# Mutating a minibinder against sigma 54 modulation protein/ribosomal protein S30EA

Target sequence: MSAVANPATVAECLRVGAGFSQGDRNWIAEQFATLDARLAGFHADATELEVSVKDREARGQKVTLECWIAGRQKIVTTSAEEDLHAALNDVRDDLRRRLNDAKTRQEPRNNKRLRDTGQPEAGQPEAGPDGGDLDDDAPRADAGTA

Starting minibinder, 73 residues: GASEEEMEYRFNTFVDMIKDYEDNKTEEGKQDIIQFVTILRRHAEEKGDPELILFAYLLIYIAYSVFLYIAAQ

Predicted structure:
């Protein structure tokens, strides 16, 4: 199998940080699970999500979601929504958008050194409406299928 | 099978991170290495996998030896 052997998922890669407890991890992971499609091209051992909150349940509440993927710039998203679930939705959606949009992040720092088997080989321009279909070894599914 | 393929991935990824850090000496590259080996050690201990635990400690040792070497220059 030439697909990523241990693809990243929220359930495996999410860590809760300051302001959250381990009792929060599973329900946050479920709320973030729609990120799995965007993470599937990366290896779980080289991917981590960390979510934290400042001033939980108080004015000045700020949720932060960080996404580290080896060899790439760390993505940091934040939301100051007063409703915690709304803030979590905000950072999840922003991260999903940034994972899709190479223009908000520079090219991977060491893509050639870290193997690009977890990414499309051609790295086509993102001008295509649906991200292009440069390698169709997956049956019009994204790179997350074999 | 997947275990051997996963170990090769981990080693090659670590080596590439080390080479990138040696070339560029950025704080981001250093933190990548630290994050990678920290996550690996944590997962290995949670799974109770003694070979992976030893592997993680080996990578940690190598990483900090490189950090010390570069800091001494």
């Amino acid at each position: 199998m030439s697909a990523v052997a241990n693809p990243a998922t929220v359930a495996e890669c999410l860590r809760v940080g300051a302001g959250f407890s381990q009792g929060d991890r599973n329900w946050i992971a479920e709320q973030f699970a729609t990120l799995d499609a965007r993470l599937a091209g990366f290896h779980a051992d080289a991917t981590e999500l960390e979510v934290s909150v400042k001033d939980r349940e108080a004015r000045g509440q700020k949720v932060t979601l960080e996404c580290w993927i080896a060899g790439r710039q760390k993505i940091v998203t934040t939301s100051a929504e007063e409703d915690l679930h709304a803030a979590l939705n905000d950072v999840r959606d922003d991260l999903r958008r940034r994972l899709n949009d190479a223009k908000t992040r520079q090219e991977p720092r060491n893509n050639k050194r870290l193997r690009d088997t977890g990414q499309p080989e051609a790295g086509q321009p993102e001008a295509g409406p649906d991200g292009g279909d440069l390698d169709d070894d997956a049956p019009r599914a994204d790179a997350g299928t074999a | 099978g997947a275990s051997e393929e996963e170990m090769e991935y981990r080693f090659n990824t670590f080596v590439d991170m080390i080479k990138d850090y040696e070339d560029n000496k950025t704080e981001e590259g250093k933190q990548d290495i630290i994050q990678f080996v920290t996550i690996l050690r944590r997962h290995a201990e949670e799974k109770g996998d003694p070979e992976l635990i030893l592997f993680a400690y080996l990578l940690i040792y190598i990483a900090y030896s490189v950090f010390l070497y570069i800091a001494a220059q």

The site centred on the target's H43–A46 loop and its strand residues E48 and W68. Binder helix 1 met it through E6, Y9, R10 and M17, and helix 2 through D32, Q35, F36, I39 and R42.

All structures, and all gains or losses in binding, were computed rather than measured. Each mutant was made from and compared with the reference, meaning the best design so far, initially the starting sequence.

## 1. E8R and D16N

Neither E8 nor D16, both in binder helix 1, had a steady target contact. Binding was evaluated for E8R with D16N, and the pair was predicted to hurt it badly. The mutant could not be placed reliably on the target. Both mutations made the helix less negative, but the contacts did not explain the loss.

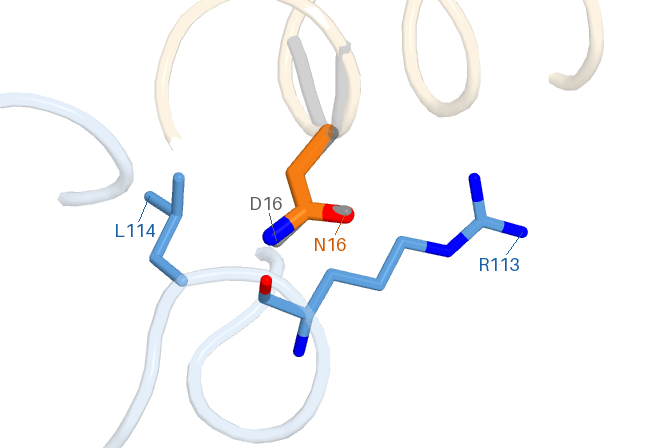
D16N overlaid on the earlier pose, with the old side chain gray, the new one orange, and target R113 and L114 blue. Only one of the repeated predictions is pictured each time, with dashes for its possible hydrogen bonds; the discussion ignores those that don't recur across predictions.

## 2. D32N

Binder D32, in helix 2, lay against target W68 and hydrogen-bonded to it. Engineered into the reference, D32N loosened predicted binding. No dependable binding mode emerged. An amide is about the size of a carboxylate and can still accept a hydrogen bond, so the old contact offered no clear explanation.

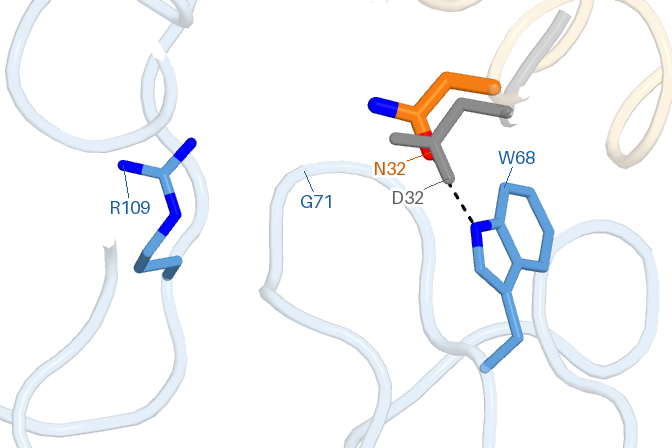
D32N with target W68, G71 and R109.

## 3. D16Y and D32E

D16Y put a ring at a helix 1 position with no steady contact, while D32E lengthened the acid bonded to target W68. The computed call was that binding stayed about flat, and the reference was retained.

Binder Y16 only grazed target N111, and E32 only grazed target W68. In a shifted pose, binder Q35 moved its hydrogen bond from target E48 to W68, while binder E6 and L40 gained packing on target A5 and D45, respectively. Gains and losses may have cancelled.

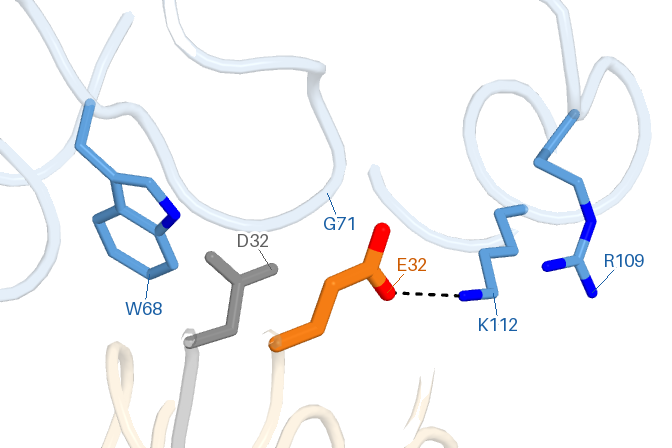
D32E with target W68, G71, R109 and K112.

## 4. R10L

Binder R10, in helix 1, formed a salt bridge with target D45. With R10L, the complex was expected to form less readily. The mutant's placement was uncertain, but leucine cannot pair with a carboxylate, so losing the bridge was a plausible cause.

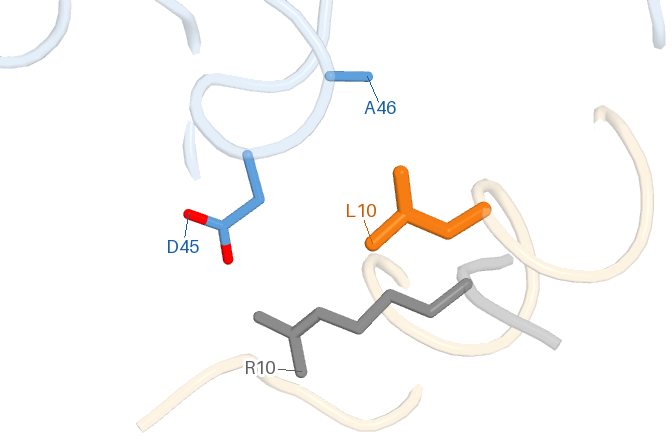
R10L beside target D45 and A46.

## 5. Y9N

The ring of binder Y9, in helix 1, rested on target H43 and A46. When evaluated, Y9N greatly hurt modelled binding. No convincing complex was found. Asparagine was probably too small and polar to cover the surface that tyrosine had covered.

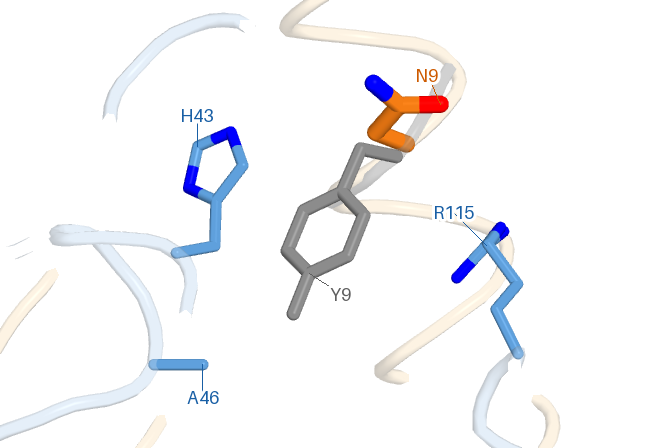
Y9N overlaid on the earlier pose, with target H43, A46 and R115.

## 6. Q35R

Binder Q35, in helix 2, hydrogen-bonded to target E48 and leaned on target W68. Built into the reference, Q35R roughly preserved predicted binding and was not carried forward.

The arginine formed a salt bridge with target E48 and still lay against W68. As the pose shifted, binder L40 met target D45 and binder H43 hydrogen-bonded to the backbone of target A44. However, the new positive charge sat near target K74, and repulsion may have offset these gains.

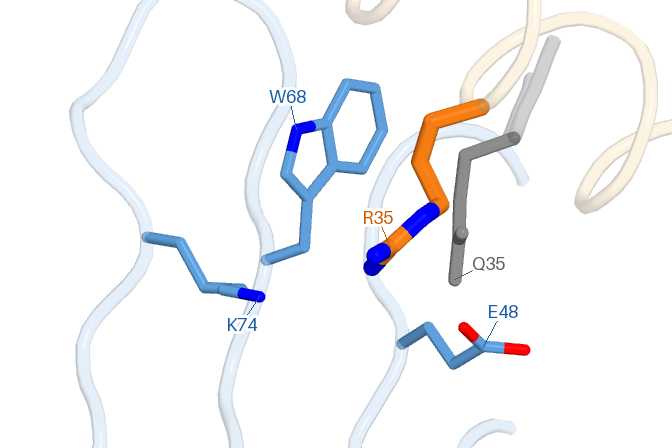
Q35R among target E48, W68 and K74.

## 7. Q35K

Q35K replaced the same glutamine, the partner of target E48 and W68, with lysine. The prediction was that binding went up, and this mutant became the reference.

Binder K35 packed against both target residues and formed a salt bridge with E48, while a shift in pose brought binder I39 onto target D45. Lysine apparently suited the spot by offering a hydrocarbon stem to the ring and a charge to the acid, without arginine's close approach to target K74.

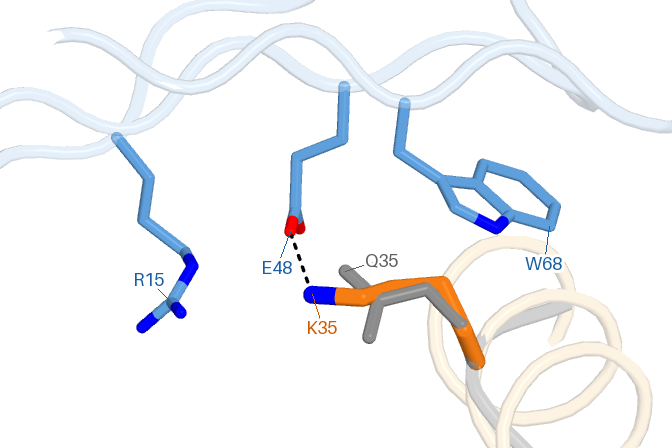
Q35K among target R15, E48 and W68.

## 8. K35W

K35W exchanged the new lysine, with its bridge to target E48 and packing on target W68, for tryptophan. The complex was predicted to form far less readily. The binder had no well-defined position. Tryptophan could not supply the charge, and its bulk may have been hard to accommodate.

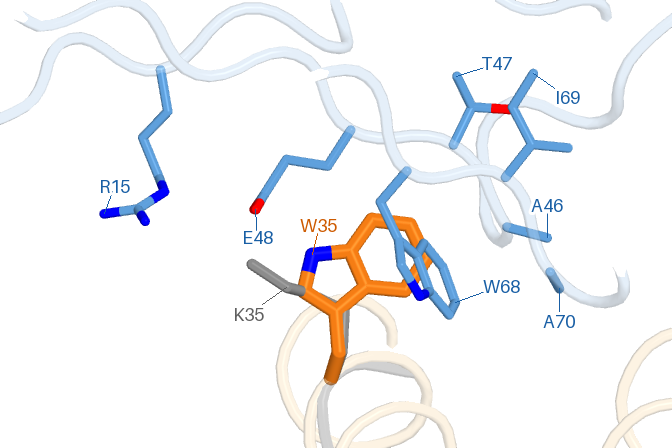
K35W overlaid on the earlier pose, near target R15, E48, W68 and A70.

## 9. E6L

Binder E6, early in helix 1, sat against target N6. Binding was computed for E6L, and the mutation hurt it. Leucine touched both target A5 and N6 in a shifted pose, so lost packing was not the explanation. A polar side chain may have suited this partly polar patch better.

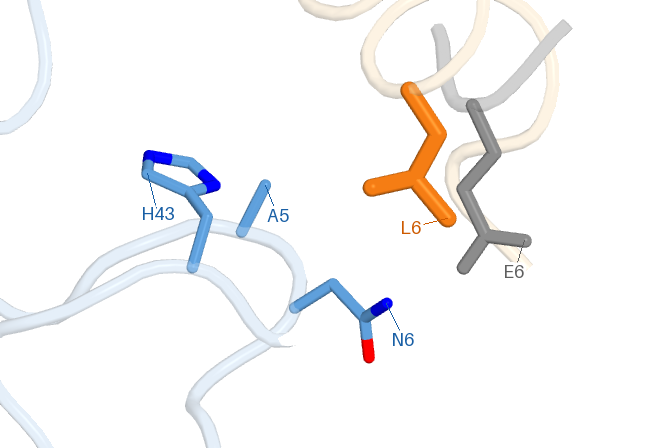
E6L beside target A5, N6 and H43.

## 10. K47R

Binder K47, in helix 2, only brushed target N6. Introduced into the reference, K47R tightened predicted binding and was carried forward with Q35K.

The pose adjusted, and binder R47 formed salt bridges with target E12 and D45. Since the charge was unchanged, the benefit probably came from geometry: arginine's longer reach and broad guanidinium group could span acids that lysine had not engaged.

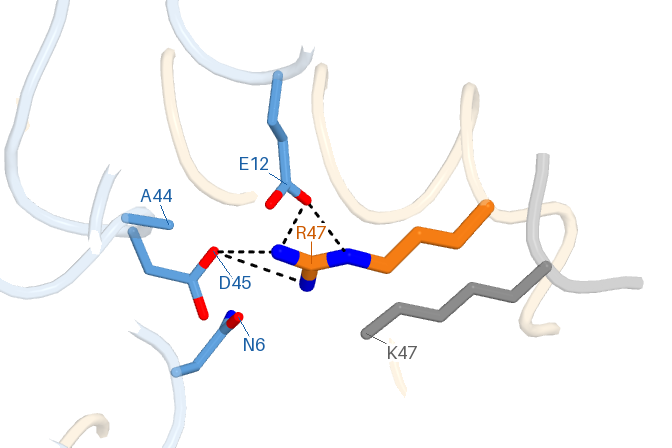
K47R with target N6, E12, A44 and D45.

## 11. D32N and I53L

D32N, at the binder's hydrogen bond to target W68, was now combined with I53L, at a helix 3 position with no steady target contact. The computed verdict was that binding rose, and both mutations joined the reference.

Binder N32 kept the hydrogen bond and packing with target W68, and L53 made no lasting contact, so the contacts did not explain the gain. D32N alone had been unfavorable in the starting design. The difference could have come from I53L, the Q35K/K47R background, or their combination.

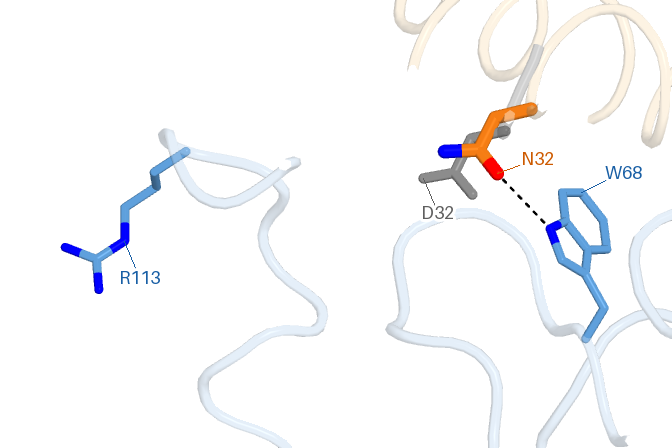
D32N with target W68 and R113.

## 12. H43I

Binder H43, in helix 2, hydrogen-bonded to target D45 and to the backbones of target E12 and A44. After H43I, the complex was expected to form much less readily.

Isoleucine merely rested on target D45. Binder R47 also lost its bridge to that acid, though it gained a hydrogen bond to target N6. Nonpolar packing seemed a poor substitute for histidine's polar network.

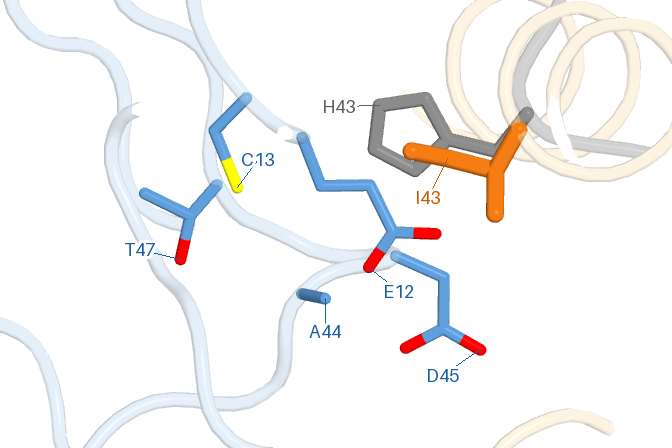
H43I among target E12, C13, A44, D45 and T47.

## 13. R47D

R47D reversed the charge of the binder residue bridging target E12 and D45. On evaluation, it severely hurt predicted binding. Aspartate found no steady partner, the pose moved, and binder E6 left target A5. A short, negative side chain was probably repelled by the acids that had held arginine.

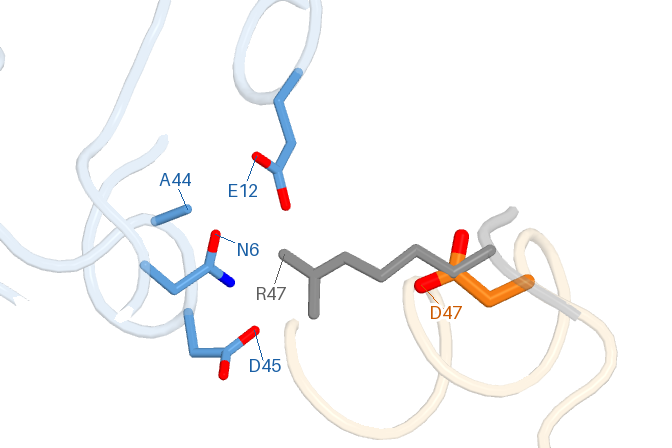
R47D with target N6, E12, A44 and D45.

## 14. Y9E

Binder Y9 still covered target H43 and A46. Placed in the reference, Y9E loosened modelled binding sharply. The mutant yielded no trustworthy pose. Together with Y9N, this suggested that smaller polar side chains, charged or neutral, could not replace the ring's packing.

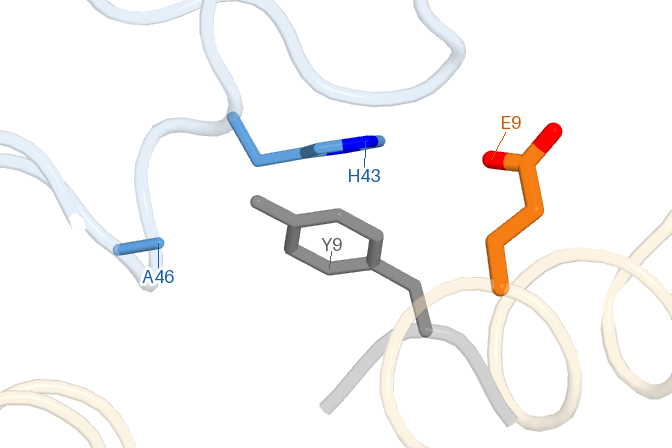
Y9E beside target H43 and A46.

## 15. N32L and I39H

In binder helix 2, N32 hydrogen-bonded to target W68, and I39 nestled against target D45, E48 and W68. For N32L with I39H, the call was that predicted binding fell steeply. The arrangement of the complex was unresolved. Leucine removed a hydrogen-bonding group and histidine put a polar ring at a packing position, so either or both could have been responsible.

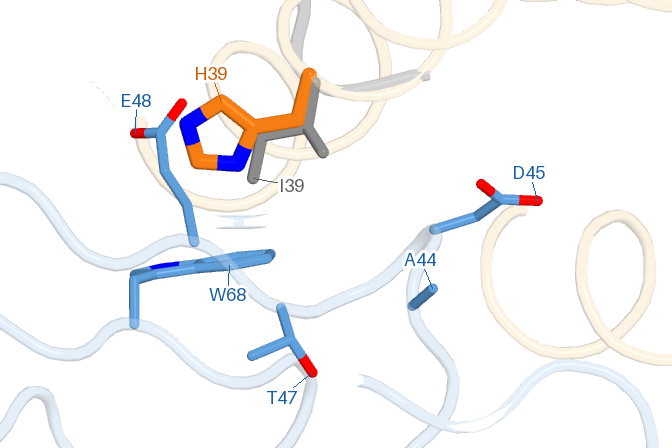
I39H overlaid on the earlier pose, with target D45, E48 and W68.

## 16. R10K and E46L

Binder R10 paired with target D45, while binder E46, in helix 2, lightly touched target E12. With R10K and E46L, the complex was predicted to form far less readily.

Binder K10 kept the salt bridge, but L46 had no steady contact. Despite some new contacts elsewhere, binder H43 lost its hydrogen bond to target D45 and binder Y9 came off target A46. These indirect changes may have mattered, but neither mutation was tested alone.

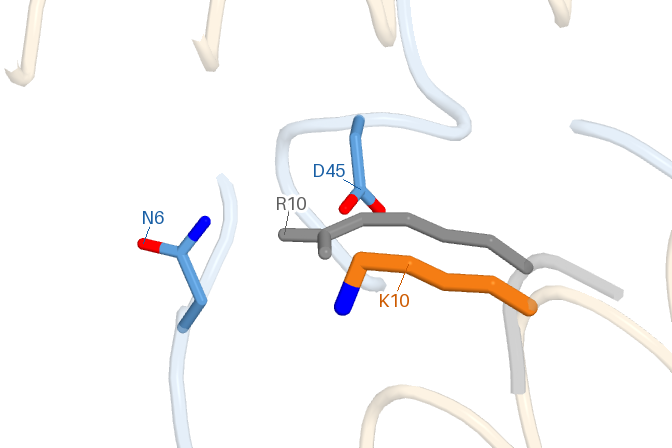
R10K beside target N6 and D45.

## 17. E46R and R47E

E46R and R47E swapped neighboring binder charges, where the glutamate had skimmed target E12 and the arginine had bridged target E12 and D45. Binding was modelled for the swap, which hurt it greatly.

In a shifted pose, binder R46 paired with target E12, but E47 had no steady partner and binder H43 lost its hydrogen bond to target D45. Net charge was unchanged, suggesting that the placement of the positive group mattered.

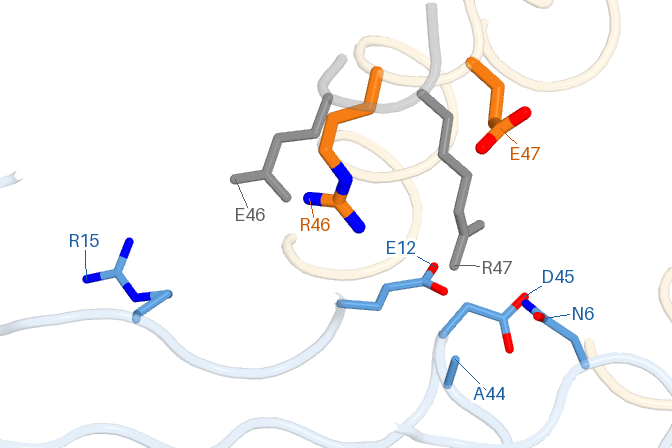
E46R and R47E with target N6, E12, R15 and D45.

## 18. E46Y

Binder E46 made only a glancing contact with target E12. Engineered into the reference alone, E46Y weakened predicted binding by a large margin. Tyrosine packed against target E12, and binder H43 gained packing on target A44, so the contacts did not account for the loss. The glutamate may have helped through longer-range electrostatics or by stabilizing its own helix.

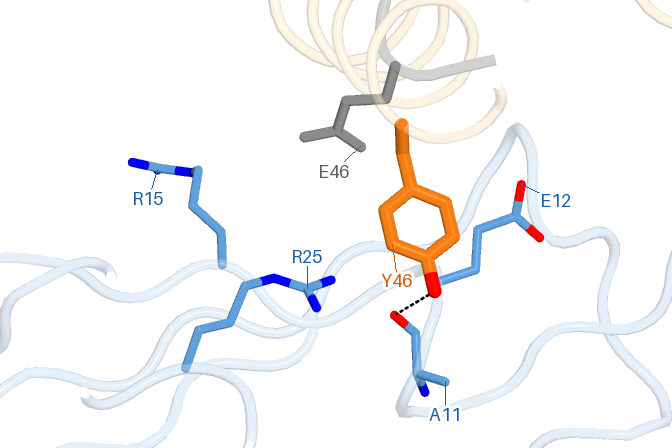
E46Y among target A11, E12, R15 and R25.

## 19. L40S

Binder L40, in helix 2, lay against target D45. Given L40S, the complex was expected to form much less readily.

Serine hardly reached target D45, binder H43 lost its hydrogen bond to that acid, and binder E6 lost its packing on target A5 and N6. Leucine's bulk may have kept the surrounding contacts aligned.

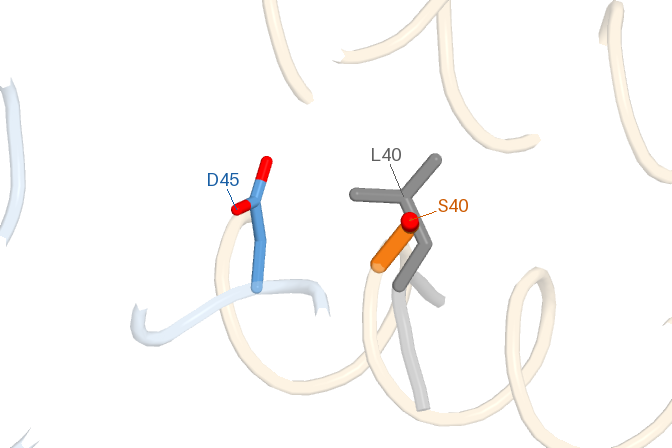
L40S beside target D45.

## The best design and what the target wanted

The best design was mutant 11, carrying D32N, Q35K, K47R and I53L. Its predicted binding was far better than that of the starting design, and its interface was modelled with confidence.

Final sequence: GASEEEMEYRFNTFVDMIKDYEDNKTEEGKQNIIKFVTILRRHAEERGDPELLLFAYLLIYIAYSVFLYIAAQ

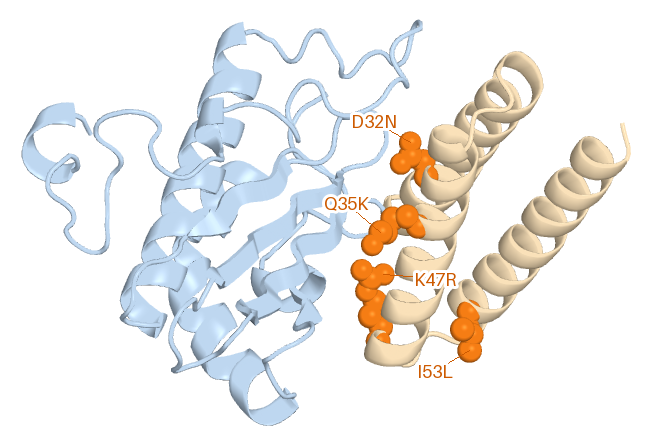
The whole final complex, with the target pale blue, the binder pale orange, and side chains that differ from the start as orange spheres.

The predictions favored well-placed positive charges facing the target's acids: lysine at binder position 35 for target E48, arginine at 47 for target E12 and D45, and arginine at 10 for target D45. Lysine and arginine were not interchangeable at 35 or 47.

Along the target loop, they favored an aromatic ring at binder position 9, a bulky aliphatic residue at 40 and a hydrogen-bonding histidine at 43. Target W68 was covered by binder M17, F36 and I39, none of which was mutated alone, and hydrogen-bonded by binder N32, which was favored only in the later background alongside L53.

The predictions argued against removing or reversing those positive charges, putting smaller polar residues at binder positions 9 or 40, and replacing binder E6, H43 or E46 with more hydrophobic side chains, even where these offered new packing.